# An antibody at the helices and loops of a DUF86 protein

The target was a DUF86 domain-containing protein, possibly just one domain of it. The site was a largely helical surface, with a short loop and a mix of charged and hydrophobic side chains.

Target sequence: MKNDIVYIKHIIDSIEKIESYTDQLGKEGFIKSGLIQDAVIRNLEIIGEATKNISIEFRKEHQGIPWRNMAGLRDVLIHDYFGVDLEIVWNVVEKELSKVKIELIDLI

Starting antibody Fv: VH: QVQLQQPGTDLVKPGASVKLSCKASGYPITNLYNHWVKQRPGQGLEWIGNINPYNGRTNQNEKFKNKATLTVDKSSSTAYMHLSSLTSEDSAVYYCAINYDDDSYWGQGTTLTVSS VL: DIVMTQSQKFMSTSVGDRVSVTCKASQNVFNQVAWYQQKPGQSPKALIYSASNRLSGVPDRFTGSGSGTDFTLTISDVQSEDLTEYFCEQNFFLSTTFGGGTKLEIK

Backbone model:
């Protein structure tokens, strides 16, 4: 609904911030930069929280979007900061976020 | 009722190509990704890829990147998978499937036989 | 990519028993695992989503558990119709892979 679009725009904005922070960086550079790691993780948490605020009806109508993965990012990252797996974070940044963004842009 | 209709069998020669179909009914096709899955006799399930029918974008298993091409025809509510350069390793049942409301809905599968 | 391994291809059990089918992911997939049942000549049927959530109409004897890399489908009080094949599936983001399958057999 109309409120759902606001949360989708927030998710897109956070993805774009992550893309900006990691532009030209590569996996090894990401693993060595605590500042970039913190900025990326914060934006993944924002994505997760915004996803949880999208209505169930909207998510059911667009089930190609990985809503559960996106919502789960916050729970994983917050639950176990000793267990944050930087390899998984980088995999999401490198392989998944741009694809998700493109799909979300079509919804606004 | 959500349904995915697939032809039951197809027989083709090595080196040829084939286009398998999956006709959707009982739901709006535009918002649900169509998945394709391969199962060789007596073996497990192998995900080939999916397609977003709204925009035609695909996500594919890299193993099938040069074997399978996924398309959708919105006007007929039909998803297609084109398989090229067929060999005996392509003989299998091919399912189409969607995920909806936490459940999955599968076609009955097309049995493809690649034989001289 | 993410490999899902079901180390036991065949497991023997009896009606009334408790059996556990295991699945291991090559990397952390959080709880993004589903379990499917496939009877001979039929399409797969989903039993469990998000590692532990039972789909509507699936009997209480089916229980999913685990997170991260190690996942288990447990069948308590095995019935004769349960003696068939089970697959795990990871659906982490936009890709998916299946385990190799585990066939439950009588004795």
């Amino acid at each position: 609904m109309k409120n759902d679009i606001v949360y989708i725009k927030h998710i897109i904005d956070s993805i774009e911030k992550i893309e900006s922070y990691t532009d030209q960086l590569g996996k090894e550079g990401f693993i060595k930069s605590g500042l970039i790691q913190d900025a990326v993780i914060r934006n993944l948490e924002i994505i997760g929280e915004a996803t949880k605020n999208i209505s169930i009806e909207f998510r059911k109508e667009h089930q190609g979007i990985p809503w559960r993965n996106m919502a789960g990012l916050r729970d994983v990252l917050i639950h176990d900061y000793f267990g944050v797996d930087l390899e998984i974070v980088w995999n999401v940044v490198e392989k998944e976020l741009s694809k998700v963004k493109i799909e979300l842009i079509d919804l606004i | 009722q959500v349904q995915l209709q697939q032809p039951g069998t197809d027989l083709v020669k090595p080196g040829a190509s084939v286009k398998l179909s999956c006709k959707a009914s009982g739901y709006p096709i535009t918002n649900l990704y169509n998945h394709w899955v391969k199962q060789r006799p007596g073996q497990g399930l192998e995900w080939i890829g999916n397609i977003n029918p709204y925009n035609g974008r695909t996500n594919q298993n890299e193993k099938f990147k040069n074997k399978a091409t996924l398309t959708v025809d919105k006007s007929s509510s039909t998803a297609y998978m084109h398989l090229s350069s067929l060999t005996s390793e392509d003989s299998a049942v091919y399912y189409c499937a969607i995920n909806y409301d936490d459940d999955s809905y599968w076609g009955q599968g097309t049995t493809l036989t690649v034989s001289s | 990519d993410i490999v899902m391994t079901q180390s036991q291809k065949f497991m023997s059990t009896s009606v009334g028993d408790r059996v556990s089918v295991t699945c291991k992911a090559s990397q952390n997939v959080f709880n993004q695992v589903a379990w499917y049942q496939q009877k001979p000549g039929q399409s797969p049927k989903a039993l469990i989503y998000s590692a532990s959530n039972r789909l509507s109409g699936v009997p209480d004897r089916f229980t999913g558990s685990g997170s991260g890399t190690d996942f288990t489908l447990t069948i308590s009080d095995v019935q004769s119709e349960d003696l068939t094949e089970y697959f795990c599936e990871q659906n982490f983001f936009l890709s998916t892979t299946f385990g190799g399958g585990t066939k439950l057999e009588i004795k």

Numbering runs sequentially along each chain. All structures and outcomes here were predicted by a model, and none came from an experiment. Each trial was built on the current lead, initially the starting design, and compared with it.

## The helical face and CDR-H3

The first trial, heavy-chain R57W + light-chain L94M, made the antibody less likely to bind, by the model. R57 had formed salt bridges with target E103 and D106, while L94 had rested against target P66 and K99. The mutant had no reliable pose, so the cause stayed open.

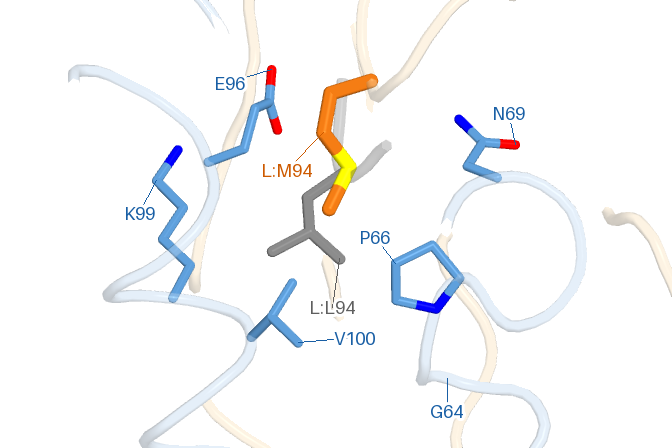
Light-chain L94M near target P66 and K99, with the old side chain gray, the new one orange and target residues blue. In every panel, a dashed line is a polar contact in that particular model; the description keeps to bonds found in a majority of the models.

With heavy-chain Y100F + light-chain L94N, the modelled interface held about level. F100 settled against target K60 and Q63, which the tyrosine had only grazed, while the polar N94 gave up leucine's packing on target P66 and K99. A gain and a loss may have cancelled.

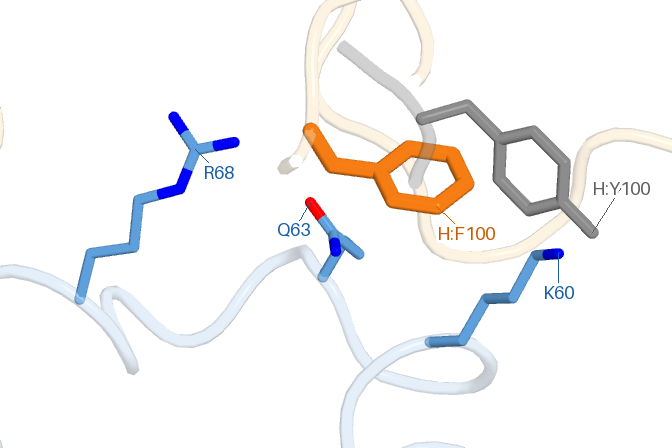
Heavy-chain Y100F with target K60, Q63 and R68, the old binder laid onto the new pose.

The modelled interface deteriorated with heavy-chain N99P + light-chain Q32L. N99 had only brushed target Q63, whereas Q32 had hydrogen-bonded to target N69. Proline might have distorted CDR-H3, or leucine fitted poorly, but no dependable pose emerged to tell us which.

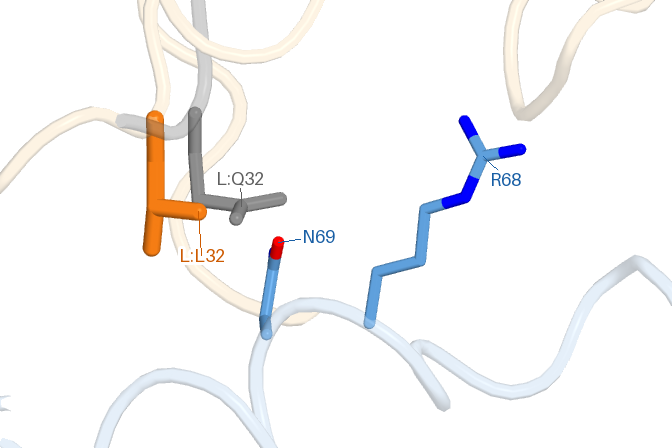
Light-chain Q32L beside target R68 and N69.

## The target's loop and its surroundings

Heavy-chain N31D left the design less likely to bind, by the model. This CDR-H1 asparagine had lain lightly along target E61 through G64. The new pose was uncertain, but a negative charge so near E61 was plausibly repelled.

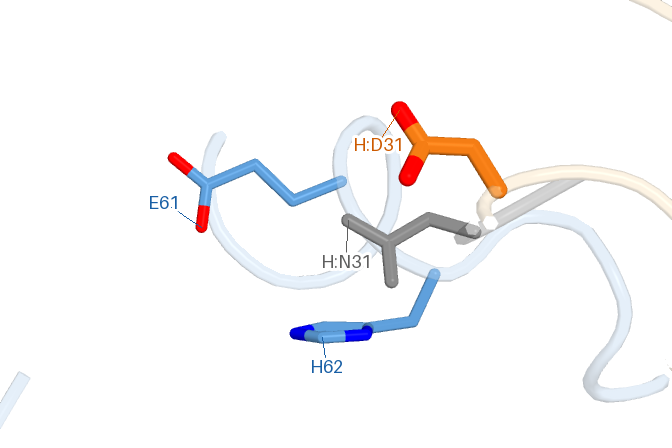
Heavy-chain N31D near target E61 and H62.

Light-chain Y49H made little difference to the modelled interface. The framework tyrosine had leaned on target R68, and the smaller histidine scarcely reached it, suggesting that this packing contributed little. The starting design remained the current lead.

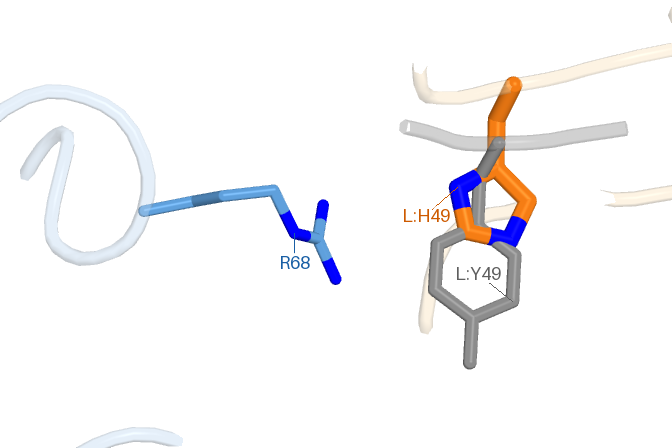
Light-chain Y49H beside target R68.

With heavy-chain Y33W, the modelled interface improved greatly, and the mutant became the current lead. Tyrosine had contacted target G64 and hydrogen-bonded to target E103. Tryptophan traded that bond for one to the G64 backbone and packed against both residues. Glycine leaves its backbone exposed, which probably suited a broad ring with an NH donor. Nearby, heavy-chain N31 gained a backbone bond to G64, and heavy-chain Y100 and D101 engaged target Q63 more closely.

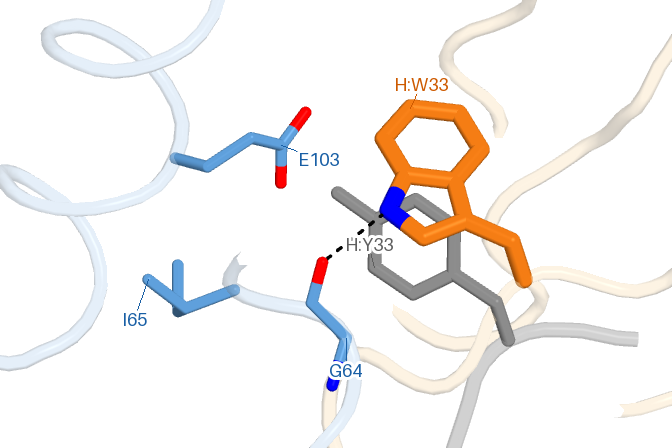
Heavy-chain Y33W with target G64, I65 and E103.

## The acidic patch and its neighbours

Heavy-chain T30A + N52D made the antibody far less likely to bind, by the model. Alanine lost threonine's hydrogen bond to the target E61 backbone. In CDR-H2, N52 had hydrogen-bonded to target E103, and aspartate now set like charges side by side. The W33 and N31 bonds to target G64 also vanished, as did the R57 salt bridge to E103. Repulsion was a plausible cause, though neither mutation was tried alone.

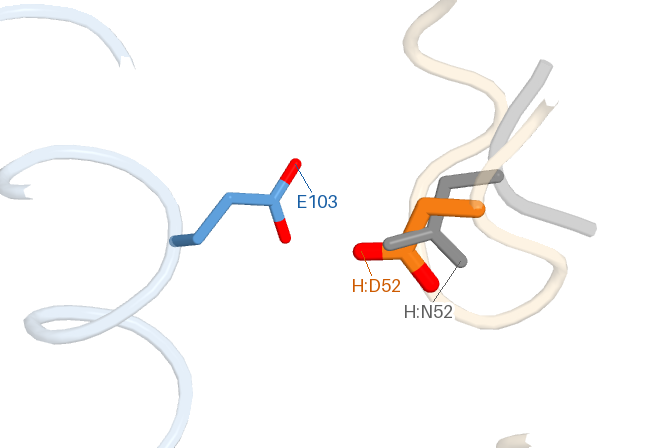
Heavy-chain N52D beside target E103.

Next came heavy-chain R57Q + light-chain N28M, and the modelled interface deteriorated. Glutamine kept arginine's contact with target I102 but lost the salt bridges to E103 and D106. Methionine lay against target I88, as asparagine had. The lost charge pairing was the visible difference, but that did not establish it as the cause.

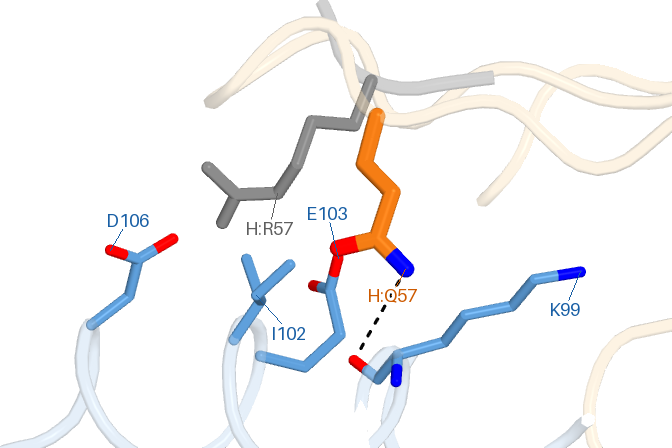
Heavy-chain R57Q with target I102, E103 and D106.

Light-chain L94F made the design more likely to bind, by the model, and it took over as the current lead. Phenylalanine in CDR-L3 preserved leucine's packing on target P66 and K99 and extended it to V100 and E103. The larger ring probably covered more nonpolar surface, including the carbon stems of the charged side chains.

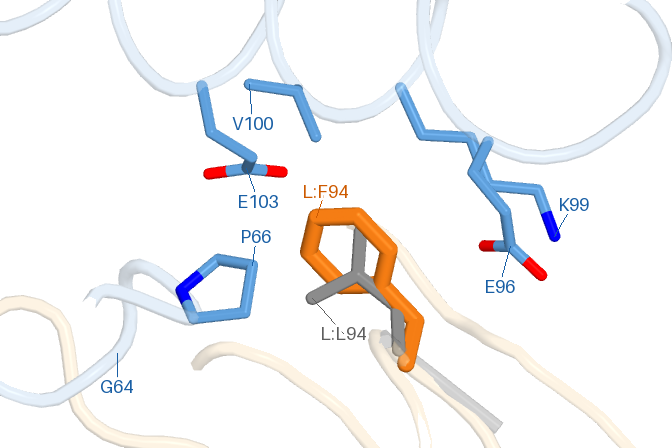
Light-chain L94F among target P66, K99, V100 and E103.

## The heavy chain along the target's loop

The modelled interface deteriorated sharply with heavy-chain L32F + Y100T. Both original residues had packed against target Q63. F32 still did, but the short threonine hardly reached it. Heavy-chain W33 also lost its packing on target E103, and heavy-chain D102 its salt bridge to target R68. Added bulk at one position, lost bulk at the other, or both may have unsettled the loops.

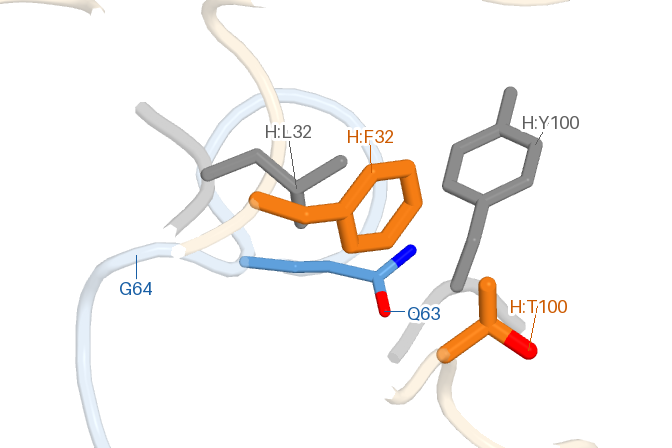
Heavy-chain L32F + Y100T near target Q63 and G64.

Heavy-chain N31R left the antibody about as likely to bind, by the model. Arginine made a salt bridge with target E61, but the N31 and W33 hydrogen bonds to the target G64 backbone disappeared, along with Y100's packing on target Q63. The new charge pair seemed only to offset those losses.

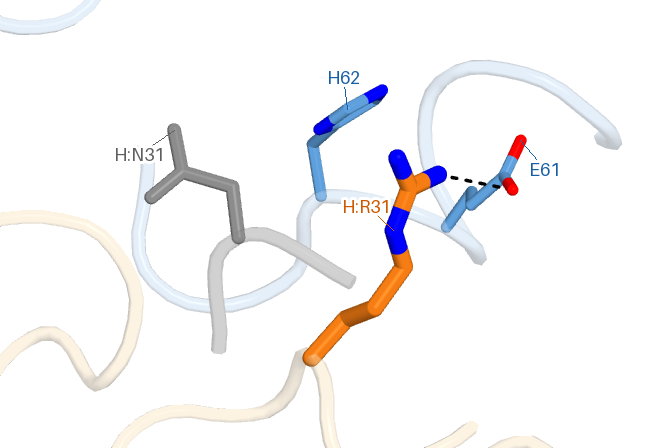
Heavy-chain N31R with target E61 and H62, the old binder laid onto the new pose.

## The helices under CDR-H2 and the light chain

After heavy-chain R57L + light-chain N28S, the modelled interface was essentially unchanged. Leucine kept the contact with target I102 without arginine's salt bridges, serine drew back from target I88, and heavy-chain Y54 gained packing on target D106. So those salt bridges appeared dispensable here, perhaps because leucine suited the hydrophobic I102.

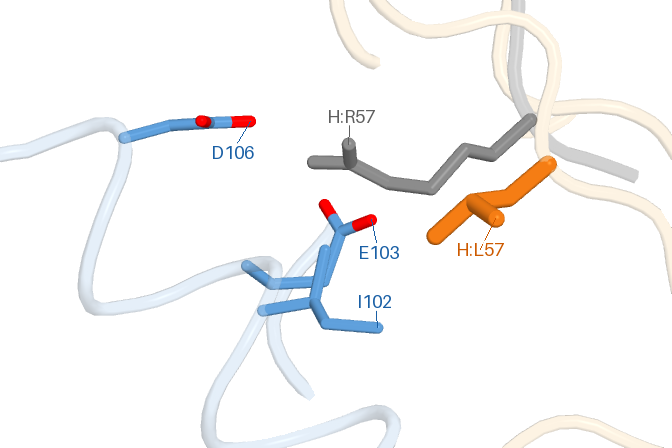
Heavy-chain R57L with target I102, E103 and D106.

By the model, light-chain F94M was less likely to bind. Methionine still met target P66, K99 and V100, but not E103. A flexible chain apparently filled this spot less well than a flat ring.

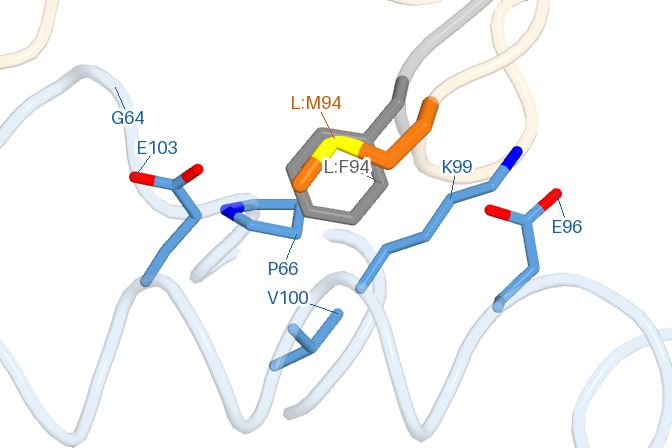
Light-chain F94M among target P66, K99, V100 and E103.

Light-chain N31K + Q32M improved the modelled interface and became the current lead. In CDR-L1, neither N31 nor K31 held a lasting target contact. Methionine gave up glutamine's hydrogen bond to target N69 but packed against both N69 and R68. Across the interface, heavy-chain N31 gained contact with target H62 and a backbone bond to Q63. Methionine's broader packing was an appealing explanation, although lysine could have helped indirectly.

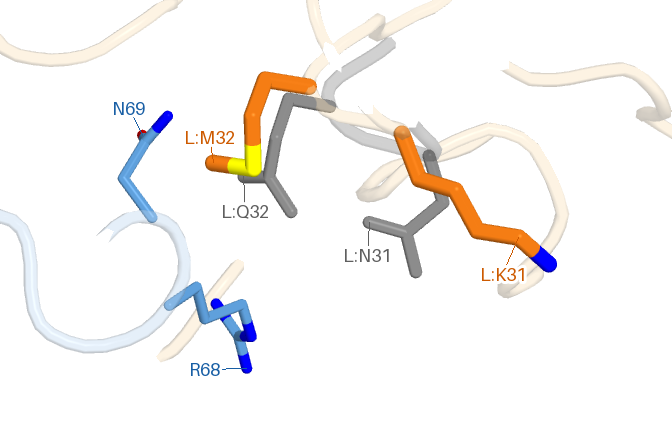
Light-chain N31K + Q32M near target R68 and N69.

With heavy-chain R57S + N59R, the design was much less likely to bind, by the model. Serine replaced the R57 salt bridges and I102 packing with a hydrogen bond to target E103. R59 formed its own salt bridge to E103, but pressed a positive charge against target K99, which asparagine had only skimmed. Heavy-chain N31 also lost its backbone bonds to target Q63 and G64. Repulsion and lost packing may both have contributed.

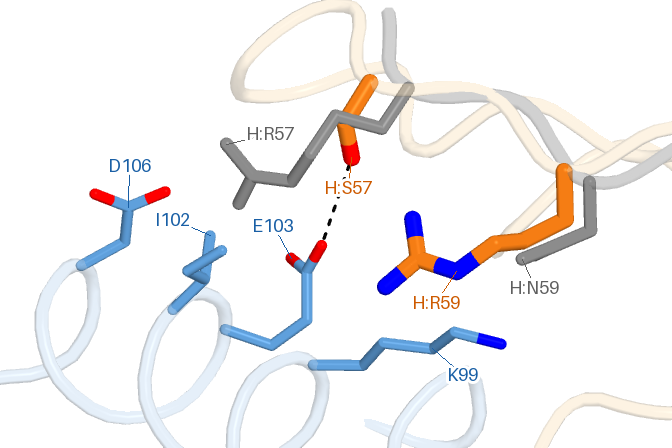
Heavy-chain R57S + N59R with target K99, I102, E103 and D106.

Light-chain Y49D + F94N caused a large deterioration in the modelled interface. Aspartate turned tyrosine's packing on target R68 into a salt bridge, while asparagine abandoned the ring's packing on target P66, K99, V100 and E103. Since F94M had already suggested that this ring mattered, its loss was the likelier cause, though D49 was never isolated.

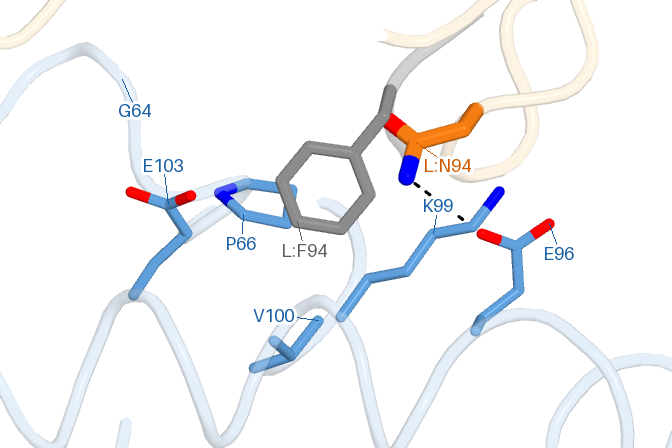
Light-chain F94N among target P66, E96, K99, V100 and E103.

## What this target wants from a binder

The best design carried heavy-chain Y33W with light-chain N31K + Q32M + L94F. By the model, it was far more likely to bind than the start, and its interface was predicted with confidence.

Final sequence: VH: QVQLQQPGTDLVKPGASVKLSCKASGYPITNLWNHWVKQRPGQGLEWIGNINPYNGRTNQNEKFKNKATLTVDKSSSTAYMHLSSLTSEDSAVYYCAINYDDDSYWGQGTTLTVSS VL: DIVMTQSQKFMSTSVGDRVSVTCKASQNVFKMVAWYQQKPGQSPKALIYSASNRLSGVPDRFTGSGSGTDFTLTISDVQSEDLTEYFCEQNFFFSTTFGGGTKLEIK

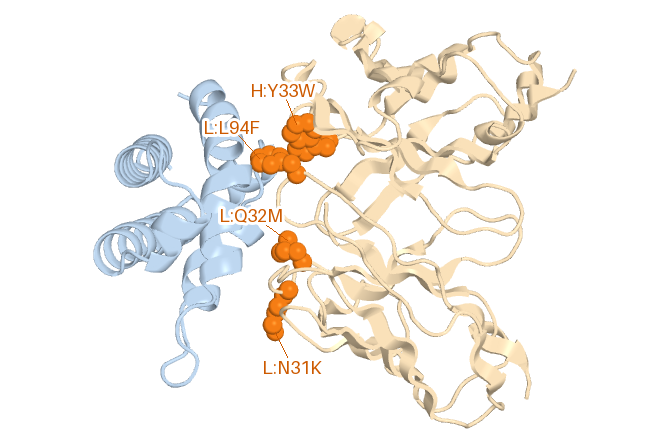
The final complex, with the target pale blue, the binder pale orange and side chains that differ from the start as orange spheres.

The predictions most clearly favored large aromatic side chains at two positions: tryptophan at heavy-chain 33, bonding to the target G64 backbone, and phenylalanine at light-chain 94, covering target P66, K99, V100 and E103. Methionine at light-chain 32, against target R68 and N69, was favored together with light-chain K31.

Around these, heavy-chain N31, L32, Y100 and D101 held the target's loop, and heavy-chain D102 paired with target R68. Light-chain F30, F92 and F93 covered hydrophobic target residues including V76, I88 and V92, though these rings were never varied. Heavy-chain 57 appeared to accept arginine or leucine against target I102.

The predictions argued against acidic side chains near target E61 or E103, a basic one against target K99, and shrinking light-chain F94 or heavy-chain Y100, although several of these lessons rested on paired mutations. New salt bridges to target E61, R68 or E103 came with no net gain when other contacts were lost. Above all, the model favored broad packing and hydrogen bonds to the backbone of the target's loop.